Side-chain swaps in a nanobody against ribosomal protein bL9

The target, bacterial large ribosomal subunit protein bL9: MKVILIKDVKSFGKAGELVNAKTGYARNFLIPNGLAKEATKENLEIWEKEQAELKRIEAENIKNAKELKETLEKLEVVIKTKTGNGDKLFGSITSQDISDALKKQHKIEIDKRKIELKENIKSLCTLTVPVRVYPEIVATVKVSIEKE

The starting nanobody, numbered sequentially rather than by an antibody scheme: QVQLVESGGGSVQAGGSLRLSCAASGRTFRLLPMAWFRQAPGKERENVAVITSSGGSTYYAESVKGRFTISRDNAKNTVYLQMNSLKPEDTAVYYCAASLRRYSGLIDEFLVHYWGQGTQVTVSS

Predicted complex (target, then binder):
């Protein structure tokens, strides 16, 4: 029988999921313990409307993330810094520095944790840096480290 | 669009309590799992508590179990974090967060879809 979970059930399903359960399991365990409710016509109609609303919202967020990706992939972030010996920097350029530069130069706010820099940048260079604008959507941002 | 606004932060002595509130905009609040994250100076942002959309299940980081309680009032579009027995290491900016996806357990920050701006909590010795 179909049930809508009220609480998380380990190794079975998550709260809010519509799942098929063996009738004995649903009637003798899930429903009596307040872990699920029966997917009646009324409950299923409400559930379907709620799922459609969540899907619509995520589709809009994905659209906005794709637009942000396009914007990020057309710009360049330029960080001017002091150098020591040759092209080596006195310090390094971090994800925080890239986040700050995006905000200052392009008025784009990106959390530094979304900037997937494997190691801090220690020399003058130009590189592409991954920025996770959405769980499944990654932008590549051109970053140029130049001498002051 | 969901907007989250935290309040209730402040300074408190060790052993004290604070209650954080997160006001959510929009009619979809009751459909979303909600969470509290915190970020201490020089540290990574960590998920400290999660509550499912119905309020039926809650999850906590080990560092706060037994001391923190997450709750929600879907009629008021509000999530709460009751923080008891506070310690200096609880000093952090606390962020309210929401996900569009169902989750069992703590939420990976990459699955957070909406963040609040944060509220400071300072616990002095």

The site centred on a target helix bearing acidic E50, E53 and E58 beside hydrophobic L54 and I57. It extended to I6, D8 and K14 to E17 near the target's N-terminus, and to R113 and R132 to E136 later in the chain. All structures and binding effects described here were computed, and none was measured. Each trial was compared with the baseline, the best design up to that point.

The first trial, T28R in CDR1, was predicted to be severely damaging. The binder's threonine had rested against target E53 and I57, but with arginine no reliable binding pose emerged. A positive charge may be unwelcome here, although there were no new contacts to show why.

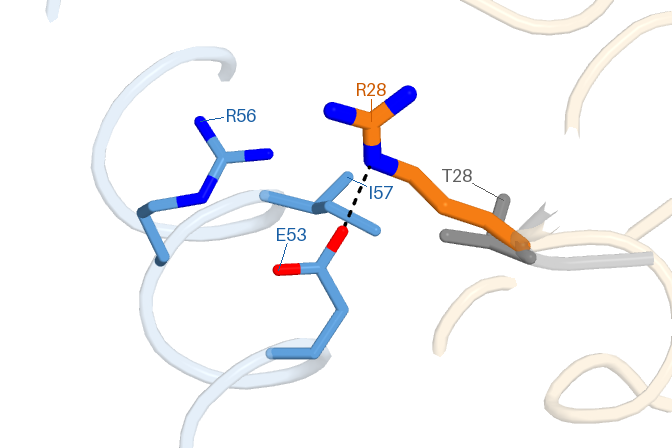
T28R near target E53, R56 and I57, with the old side chain gray, the new one orange and target residues blue. In every panel, a dashed line is a polar contact in that particular model; only those that persist from model to model count as bonds in the text.

Y59F in CDR2 was predicted to be damaging. Phenylalanine still lay against target D8 but lacked the hydroxyl that had hydrogen-bonded to it, and binder S57 also lost its packing there. The aspartate appeared to need a polar partner.

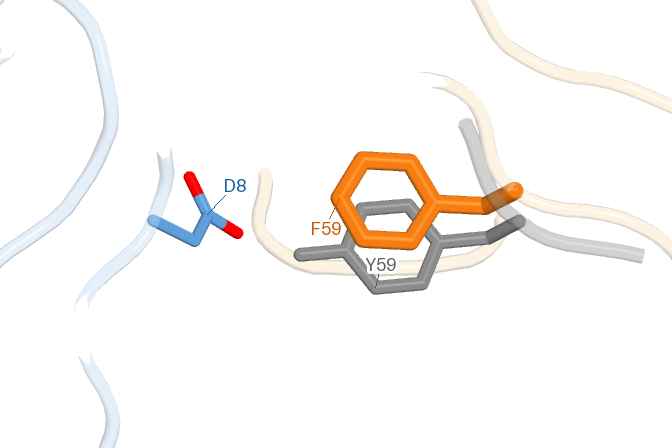
Y59F beside target D8.

For L31N in CDR1, the prediction was severely damaging. Leucine had packed against target E50 and L54, whereas the asparagine design could not be placed with confidence. A polar amide was probably a poor cover for this partly hydrophobic helix face.

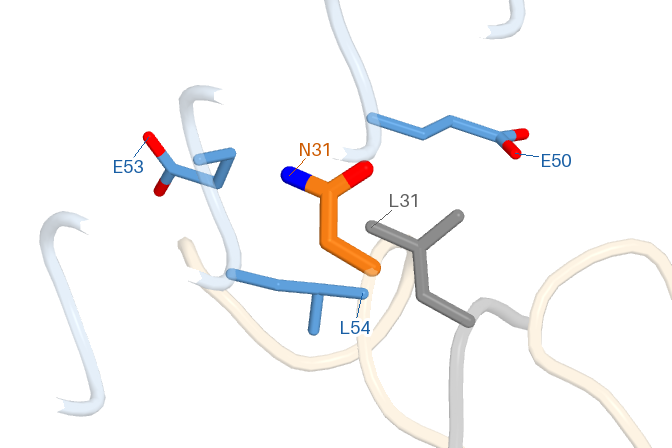
L31N with target E50, E53 and L54.

Together, S57R in CDR2 and R101H in CDR3 were predicted to be highly damaging. Serine had hydrogen-bonded to the backbone of target D8, and arginine had formed salt bridges with target E58 and E136. The variant gave no dependable pose, and the harm could not be assigned to either swap.

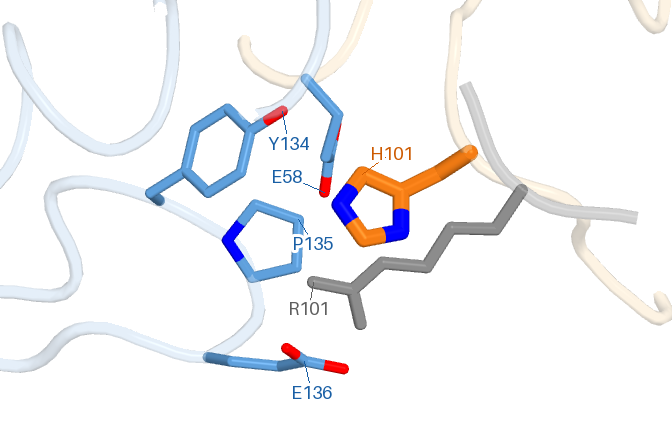
R101H with target E58, Y134, P135 and E136.

S54Y in CDR2 was predicted to be advantageous. Serine's hydrogen bond to the backbone of target I6 gave way to a tyrosine that packed on G16 and hydrogen-bonded to E50. Glycine leaves room for a ring, and the longer reach apparently outweighed the loss of packing by binder T28 on E53 and T52 on A15. This design became the baseline.

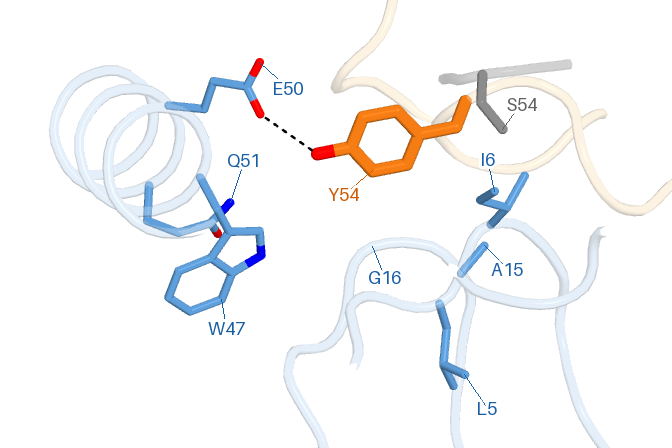
S54Y among target I6, A15, G16, E50 and their neighbours.

The swap T28M was predicted to be tolerated, with no clear change. Threonine by then packed only on target I57, while methionine also reached E53 and L54. The position thus had room for a long neutral side chain, but the added contact brought no evident gain, and T28 stayed.

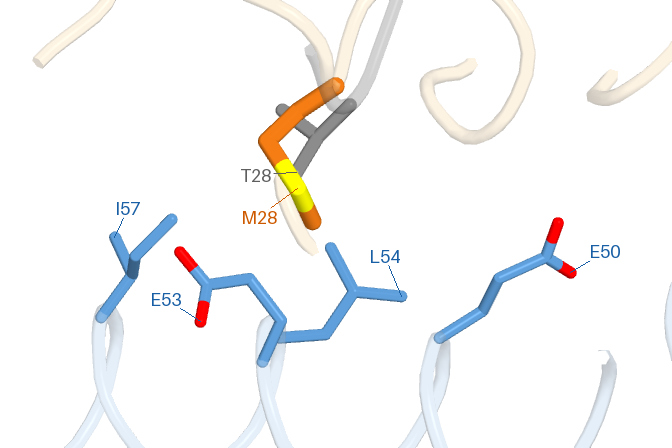
T28M along target E50, E53, L54 and I57.

Combining S53H in CDR2 with L100T in CDR3 was predicted to be severely damaging. Histidine packed on target A15 and G16, where serine had only grazed the surface. Threonine kept leucine's contact with target I57 but exchanged packing on E58 for a hydrogen bond. Reduced hydrophobic cover or an ill-suited histidine could have been responsible, but the trial did not separate them.

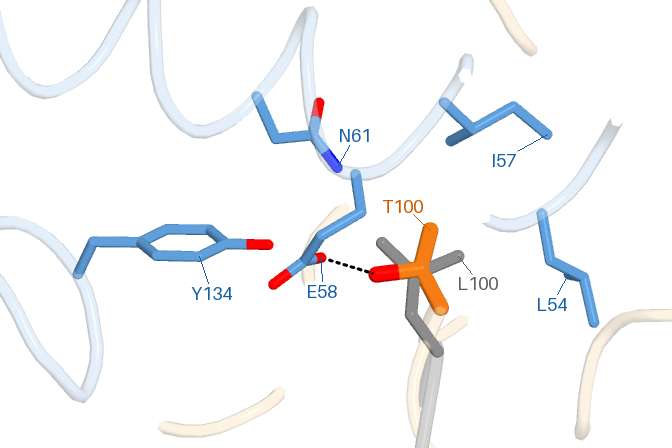
L100T with target L54, I57, E58, N61 and Y134.

The pairing of P33V in CDR1 with L111Y in CDR3 was predicted to be advantageous. Neither residue at position 33 made steady contact with the target. Tyrosine, like leucine, packed on target P135, and aromatic rings often sit well against proline. Elsewhere, binder Y54 gained packing on target I6, G55 formed a backbone hydrogen bond with I6, and R30 came near the like charge of target K37. Neither swap could be credited alone, and both entered the baseline.

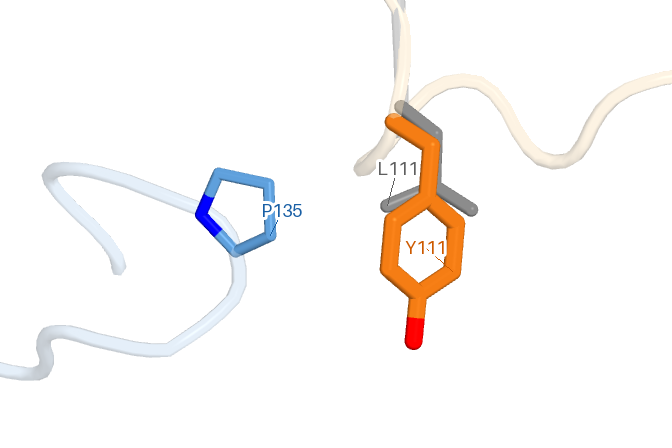
L111Y against target P135.

R30D in CDR1 with R102K in CDR3 was damaging in the prediction. Aspartate escaped the repulsion from target K37 but gave up the salt bridge to E50 and made no lasting contact. Lysine kept the hydrogen bond to target Q51 and packed on G16, but lost arginine's bond to the G16 backbone and its packing on K14 and E17. Either set of losses might have mattered.

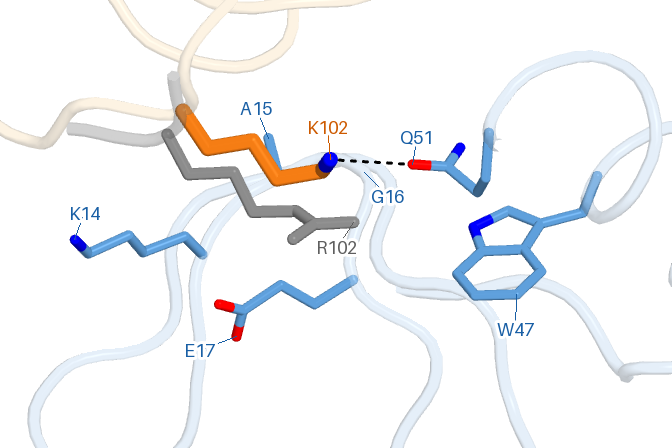
R102K with target K14 to E17, W47 and Q51.

R101N was predicted to be damaging. Arginine had bridged target E58 and E136 and leaned on P135, whereas the shorter, neutral asparagine held no steady contact. Binder L100 also lost its packing on E58. Polarity alone seemed insufficient between these acids.

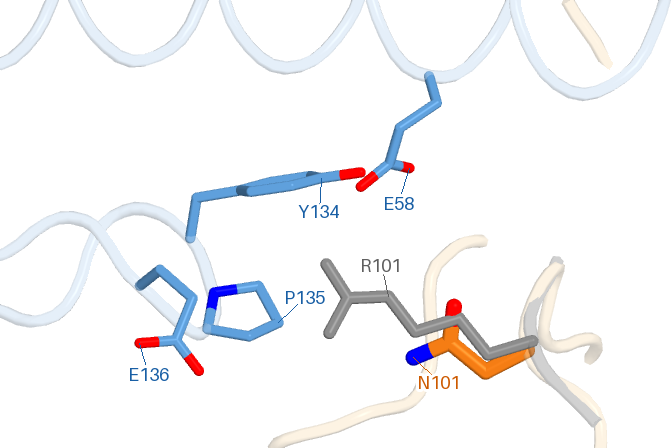
R101N near target E58, Y134, P135 and E136.

With S57D, the predicted effect was strongly damaging. Aspartate preserved serine's packing and backbone hydrogen bond at target D8, but set a negative charge beside that acid. Repulsion was a likely cause, accompanied by the loss of binder Y54's packing on I6 and the salt bridge from framework R45 to target D111.

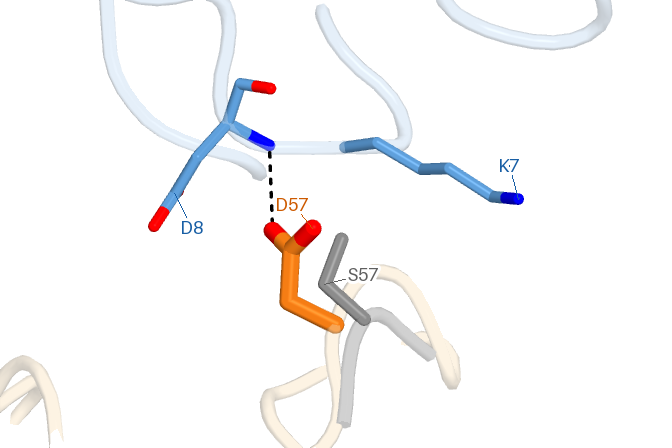
S57D next to target K7 and D8.

The swap R101I was predicted to be damaging. Isoleucine retained none of arginine's contacts with target E58, P135 or E136, and binder L100 again lost E58. Taken with the asparagine variant, this suggested that the position needed reach and positive charge.

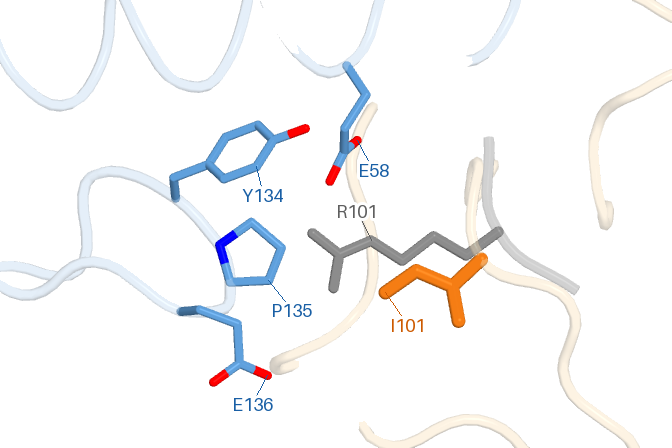
R101I near target E58, Y134, P135 and E136.

E109Y in CDR3 was predicted to be tolerated. Glutamate had only brushed target R113 and K114, while tyrosine packed on R113 and hydrogen-bonded to D111. Binder R45 lost its salt bridge to that same aspartate, so gain and loss may have cancelled. The baseline kept E109.

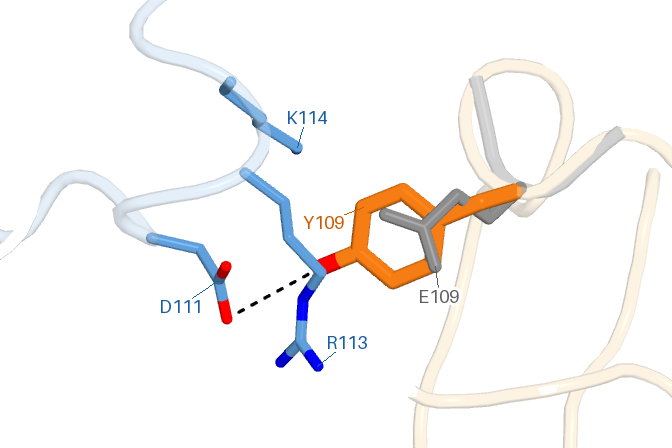
E109Y with target D111, R113 and K114.

On its own, S53L was tolerated, leaving predicted binding about the same. Leucine packed on target A15, which serine had scarcely reached, but binder R102 lost its packing on K14 and E17, and L100 on E58. Added bulk apparently fitted without helping, and the swap was not kept.

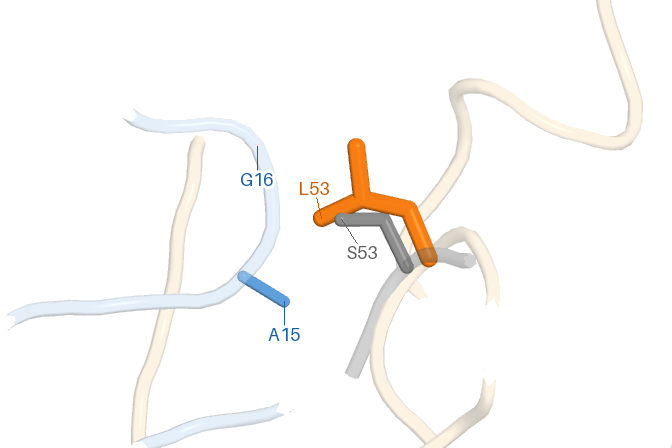
S53L beside target A15 and G16.

F110I in CDR3 was predicted to be advantageous. Isoleucine packed on target R132 just as phenylalanine had, while binder R45 lost its salt bridge to D111 and L100 its packing on E58. These contacts did not explain the gain, though a smaller branched side chain may have fitted better. The swap joined the baseline.

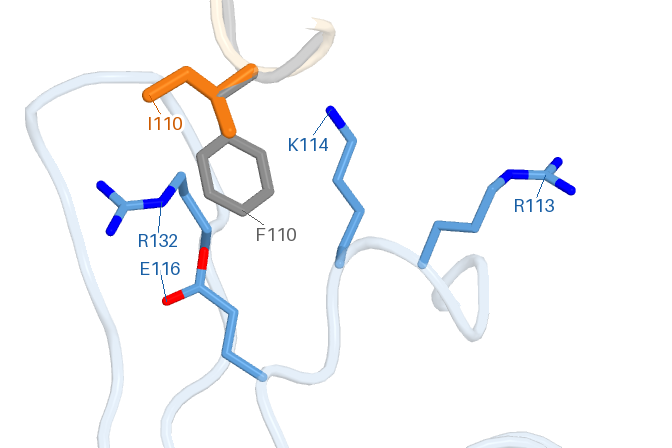
F110I among target R113, K114, E116 and R132.

The best design overall carried P33V, S54Y, F110I and L111Y. It was predicted to bind far better than the starting nanobody, with a confidently modelled interface.

Its sequence: QVQLVESGGGSVQAGGSLRLSCAASGRTFRLLVMAWFRQAPGKERENVAVITSYGGSTYYAESVKGRFTISRDNAKNTVYLQMNSLKPEDTAVYYCAASLRRYSGLIDEIYVHYWGQGTQVTVSS

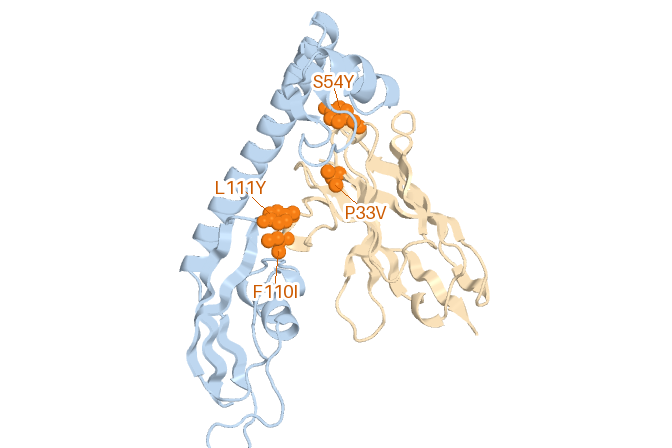
The final complex, with the target pale blue, the binder pale orange and the changed side chains as orange spheres.

Along the target's helix, the predictions favored a hydrophobic side chain at binder position 31 against L54, and a long, positive arginine at 101 between E58 and E136. Near the target's N-terminus, they favored tyrosine at 54 to span I6, G16 and E50, with neutral hydroxyl residues at 57 and 59 to meet D8. Isoleucine at 110 was preferred to phenylalanine against R132.

Support was less direct for binder R30 at E50, L100 at I57, R102 at G16 and Q51, and V33 with Y111, because these positions changed only in pairs. Binder H113 contacted target Y134 but was never varied. The predictions argued against an acid beside target D8, arginine at binder position 28, an amide at 31, and removing the hydroxyl at 59 or the charge at 101. Extra packing at 28, 53 or 109 offered no clear predicted benefit.